# A nanobody against a RelE/StbE family toxin

The target is a RelE/StbE family addiction module toxin from Enterococcus asini, or possibly one domain of it: MATIATSYTPFIATFFTKPTEETKLLDFIQTKLPIYVAQRSPKIKPVAGSQHLYELKVHIGADFYRLAYRYESNQIQALYLTKTLRKVHFDREVLRFLRSSS

The starting binder is a 118-residue nanobody: QVKLEESGGGLVQAGGSLRLSCAASGSTSSLLIVGWFRQAPGKEREFVADILRANGVTYYADSVKGRFTIYRDNYKNTVYLQMNSLKPEDTAVYYCNAFSARDAKSYWGQGTQVTVSS

Predicted starting complex, target first:
Amino acid sequence: MATIATSYTPFIATFFTKPTEETKLLDFIQTKLPIYVAQRSPKIKPVAGSQHLYELKVHIGADFYRLAYRYESNQIQALYLTKTLRKVHFDREVLRFLRSSS
Amino acid sequence: QVKLEESGGGLVQAGGSLRLSCAASGSTSSLLIVGWFRQAPGKEREFVADILRANGVTYYADSVKGRFTIYRDNYKNTVYLQMNSLKPEDTAVYYCNAFSARDAKSYWGQGTQVTVSS
């Protein structure tokens, strides 16, 4: 069975300054997110209708966030995290972020 | 895999109008957000407007709100910028930009000059 590999960008790696929250985020990306992806969880939505970019809400500490990731060829790359939970605002925020980072 | 071609620039008197076009070719179904930026001589490139492919939602820089309208024609893979009530400070080279999720990168057009005389 093919294993889903995980990675994350420097933005993700440095999003939290507190070690506890950082550890929870990275553990989610490395251990839980692949399970959600493999199971085709209904919690996962495409970013702006993309066939390449996806997102889901994640609870870290006391707060909810939306995590955007790229999924290609059994590889997950976490790209962006934000407290912006309203979908229409989140999608533009992600795309503007990726536009400026490219 | 994506090419953007701008057109519609030119010389116009203050108060006049122009419509810019950005025609996209290649792998256009992967373009998620398309927009316009502009750069005046000696200044940094600045955001003007963009539009999301999925839902058609638009955003504008404060300096152009109420005067400029971005819209698209999906059948022609073309995004337009209608520029009304033009001012001399709108003088710049206007660039189309599109972000491709498939290619994980932005594409830029060659730019089209807009000159607004007083």

Residues are numbered sequentially along each chain, not by an antibody scheme. The site comprises a target helix bearing D91, R92, L95, R96, L98 and R99, the nearby S102, a loop from V47 to H52, and strand residues including L53, R70 and L79. The binder's CDR1 meets the loop and helix, CDR2 lies mainly against the helix's arginines, and CDR3 spans helix and strands. All structures and binding changes described here are computed, not measured.

1. K105R is predicted to leave binding essentially unchanged. Lysine and arginine at this CDR3 position both only graze the target's S102, so exchanging one long cation for another alters little. The edit is not kept.

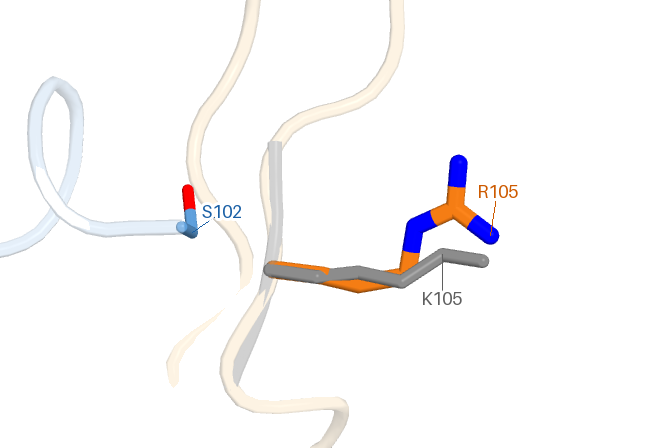
K105R beside target S102, with the old side chain in gray, the new one in orange and target residues in blue. The close-ups each come from a single predicted structure, whose polar contacts are dashed; the text counts only contacts that most of the models share.

2. L32I is predicted to weaken binding greatly. The CDR1 leucine rests against the target's S50 and L95, whereas the variant yields no reliable bound arrangement. Isoleucine is similar in size and hydrophobicity but branches nearer the backbone, which suggests that shape matters here. Leucine stays.

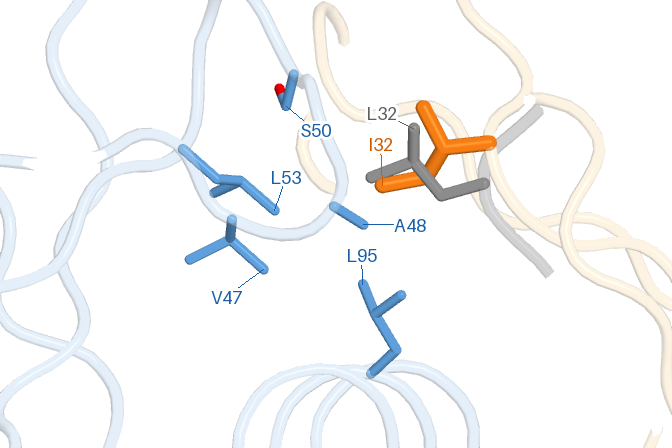
L32I with target V47, A48, S50, L53 and L95.

3. I33Q is computed to be strongly unfavorable. The isoleucine, also in CDR1, makes a nonpolar contact with the target's L95, and with glutamine the complex cannot be modelled with confidence. A polar amide is probably a poor partner for that leucine, and the edit is dropped.

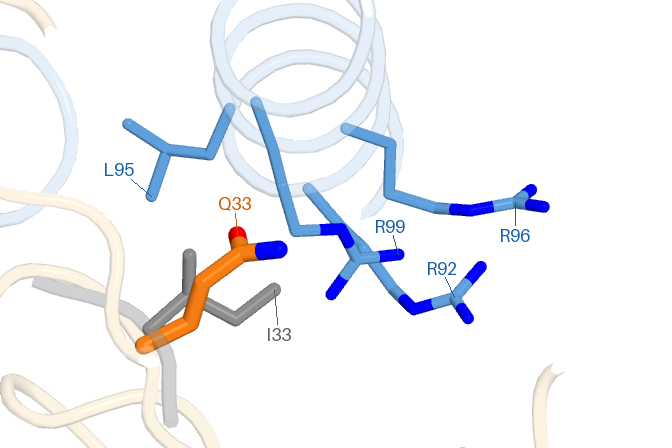
I33Q, laid onto the earlier design's pose, with target R92, L95, R96 and R99.

4. S106A is predicted to weaken binding. The CDR3 serine hydrogen-bonds to the target's S102 and to the backbone of its R99. Alanine retains only the bond from its own backbone to S102, so the missing hydroxyl is the likely cause. Serine is retained.

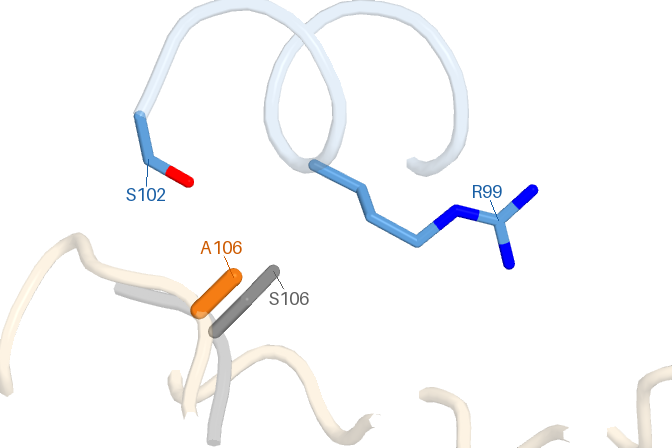
S106A with target R99 and S102.

5. D50L/A54P/F99A is computed to be highly unfavorable. In the starting binder, D50 forms salt bridges with the target's R92 and R99, A54 touches A48, and F99 lies across L95, L98 and R99. The variant has no dependable placement. Losing a charge, losing an aromatic ring or constraining CDR2 with proline could each contribute, and all three edits are discarded.

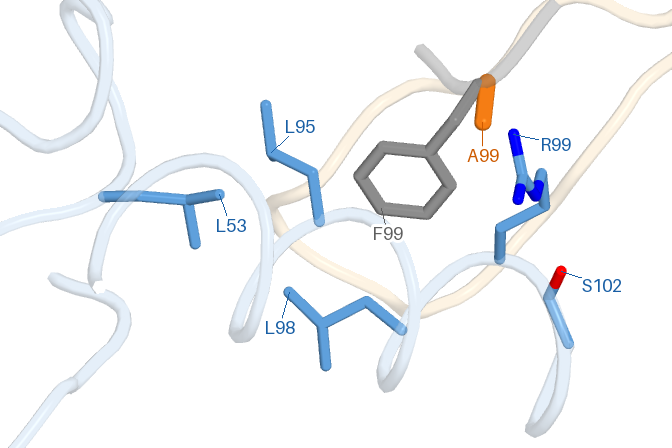
F99A, laid onto the earlier design's pose, with target L53, L95, L98, R99 and S102.

6. A54E is predicted to strengthen binding. Alanine in CDR2 reaches only the target's A48, while glutamate also contacts G49 and hydrogen-bonds to its backbone. The added reach appears to outweigh the nearby negative charge of the target's D91. This variant becomes the best design so far.

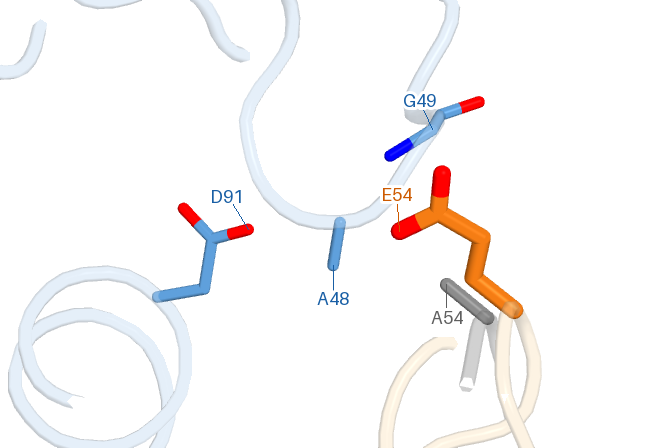
A54E with target A48, G49 and D91.

7. V57S is computed to be favorable. The CDR2 valine has no persistent target contact, but serine hydrogen-bonds to the target's R92 through both backbone and side chain. The binder's D50 and Y59 also engage target R96, although E54 loses its bond to G49. A small hydroxyl group seems to suit this arginine-rich surface, and S57 is carried forward alongside E54.

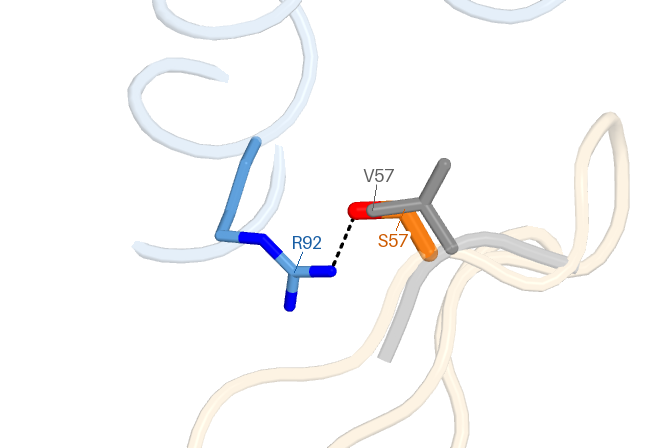
V57S with target R92.

8. With Y59T, binding is predicted to weaken. The CDR2 tyrosine lies against the target's R92 and R96. Threonine offers a hydrogen bond to R92 instead, and the binder's D50 loses its salt bridge to that residue. Aromatic rings pair well with arginine side chains, and a hydrogen bond apparently cannot replace that broad contact. Tyrosine remains.

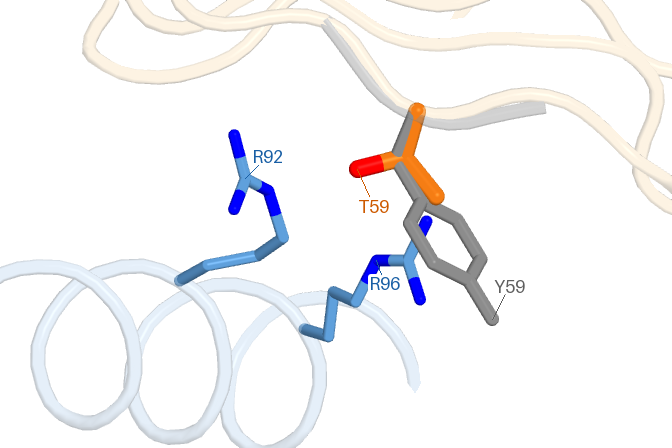
Y59T with target R92 and R96.

9. T58G is computed to be about neutral. Either residue at this CDR2 position only brushes the target's R92, so the side chain seems to contribute little. The best design so far is unchanged.

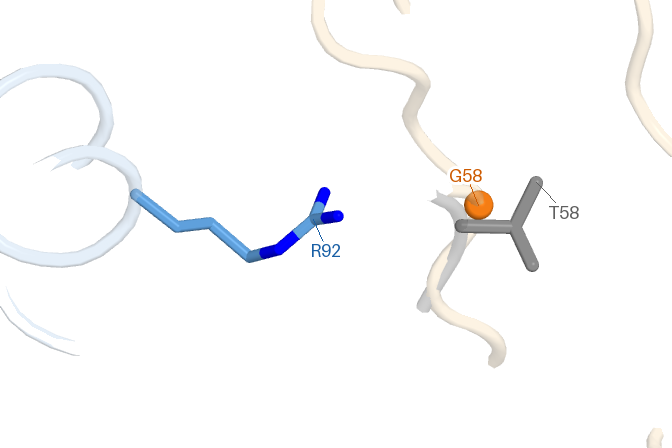
T58G with target R92.

10. L31I/T58G/A104L is predicted to strengthen binding. Binder position 31 has no lasting target contact before or after, and 58 stays marginal. In CDR3, A104 only skims the target's R70 and S102, whereas leucine settles against R70 and L79. The binder's S30 gains a hydrogen bond to target H52, while A101 loses its backbone bond to R70. The new nonpolar contact is a plausible source of the gain, but no variant isolates it. All three edits enter the best design so far.

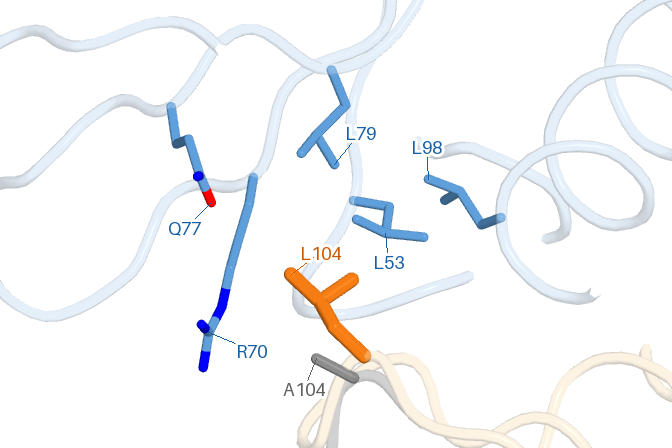
A104L with target L53, R70, Q77, L79 and L98.

11. I33E is predicted to weaken binding sharply. Glutamate keeps contact with the target's L95 and adds salt bridges to R92 and R99, while the binder's S30 loses its bond to H52. As with glutamine, the likely cost is placing a polar group where a hydrophobic one fits, which the salt bridges apparently do not repay. Isoleucine stays.

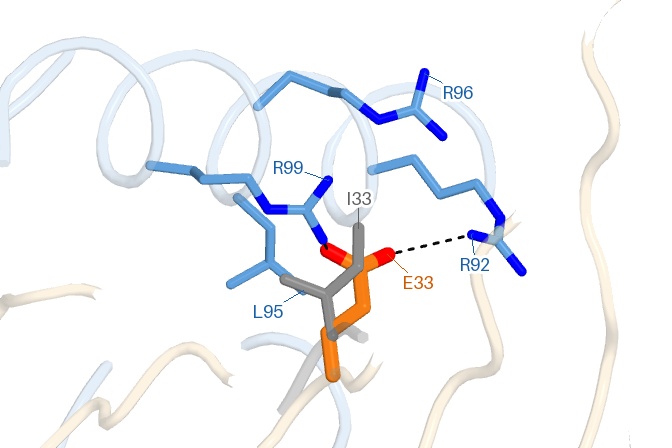
I33E with target R92, L95, R96 and R99.

12. G58T/F99L/R102K is computed to be unfavorable. T58 remains peripheral, and K102 preserves the arginine's contact with target H52 and its backbone bond to R70. Leucine at binder position 99 still meets the target's L95 and L98 but no longer its R99, which the binder's S106 now lies against. The bond from binder S30 to H52 also disappears. The lost ring is a reasonable suspect, though its effect is not separated from the others. None of these edits is kept.

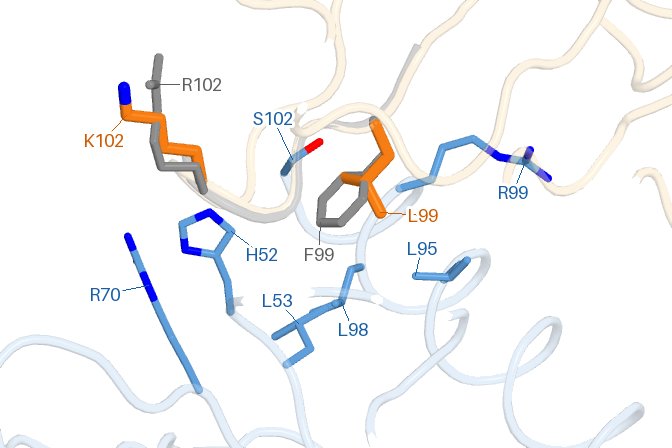
F99L and R102K with target H52, L53, R70, L95, L98, R99 and S102.

13. Y59F makes no appreciable difference to predicted binding. Phenylalanine covers the target's R92 and R96 as tyrosine does, and the binder's framework F47 gains contact with R96. Set beside Y59T, this suggests that the ring matters and the hydroxyl is dispensable. The design keeps tyrosine.

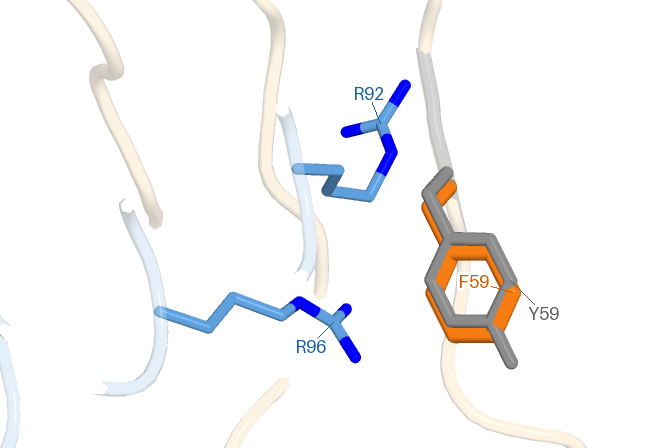
Y59F with target R92 and R96.

14. L52Q/F99L/L104R is computed to be very unfavorable. Binder residue 52 trades contact with the target's R92 for L95, and residue 99 again loses the target's R99. R104 forms a salt bridge with target E72, but gives up L79 and brings positive charge close to R70. The binder shifts, losing the hydrogen bonds from its S30 to H52 and its R102 to R70. Repulsion and poorer nonpolar fit may both contribute, and the set is discarded.

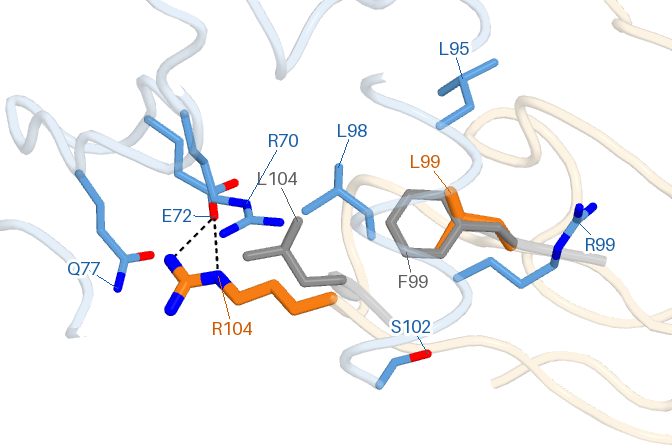
L104R and F99L with target R70, E72, Q77, L95, L98, R99 and S102.

15. For G35V, the prediction is much weaker binding. The CDR1 glycine makes no regular target contact. Valine reaches the target's R99, but the binder's D50 loses its salt bridge to that arginine, and S30 loses its bond to H52. Glycine probably leaves room that the arginine needs, and it is retained.

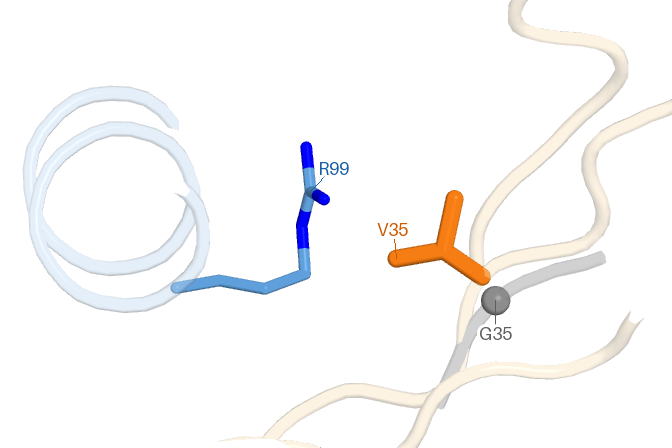
G35V with target R99.

16. L32W is predicted to weaken binding severely. Tryptophan keeps the leucine's contacts with the target's S50 and L95, adds A48 and G49, and hydrogen-bonds to the A48 backbone. However, the binder's S30 and A101 both lose their interactions with target H52. The large ring may displace its neighbors, and together with L32I this points to a space closely matched to leucine. The edit is not adopted.

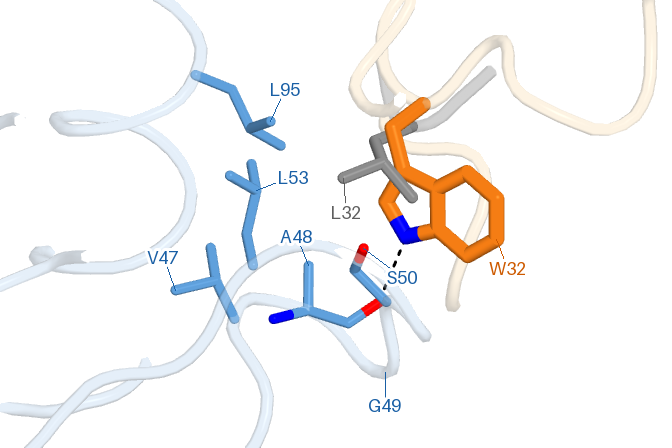
L32W with target V47, A48, G49, S50, L53 and L95.

The best design overall comes from trial 10 and carries L31I/A54E/V57S/T58G/A104L. Its interface is modelled with confidence, and its predicted binding is far stronger than that of the starting nanobody.

Its sequence is: QVKLEESGGGLVQAGGSLRLSCAASGSTSSILIVGWFRQAPGKEREFVADILRENGSGYYADSVKGRFTIYRDNYKNTVYLQMNSLKPEDTAVYYCNAFSARDLKSYWGQGTQVTVSS

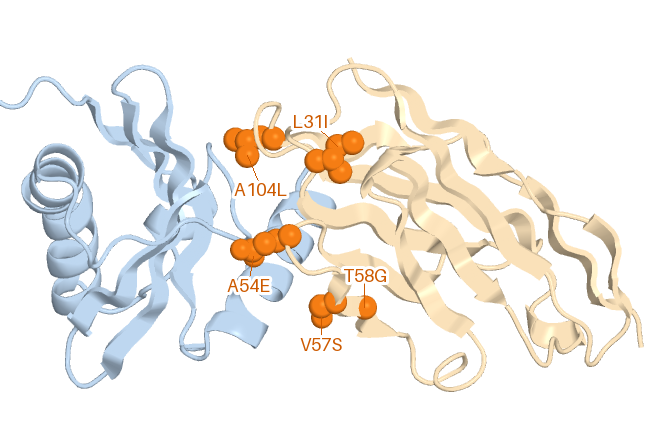
The final complex, with the target in pale blue, the binder in pale orange and side chains that differ from the start as orange spheres.

The predictions favor a binder that surrounds the target's L95 with closely fitting hydrophobic side chains: leucine at binder position 32, isoleucine at 33 and probably phenylalanine at 99. The target's R92, R96 and R99 are met by an aspartate at binder position 50, with a small hydrogen-bonding residue at 57, an aromatic ring at 59 and glycine leaving space at 35. Toward the edges, the predictions favor glutamate at 54 near target A48, serine at 106 near S102 and, less certainly, leucine at 104 against R70 and L79. Binder positions 58 and 105 tolerate the substitutions tried.

The predictions disfavor reshaping position 32, making 33 polar, adding bulk at 35, and removing the ring at 59 or the hydroxyl at 106. Positive charge beside the target's R70 is also suspect. An extra contact, even a salt bridge, is not expected to help when it comes at the expense of the surrounding fit.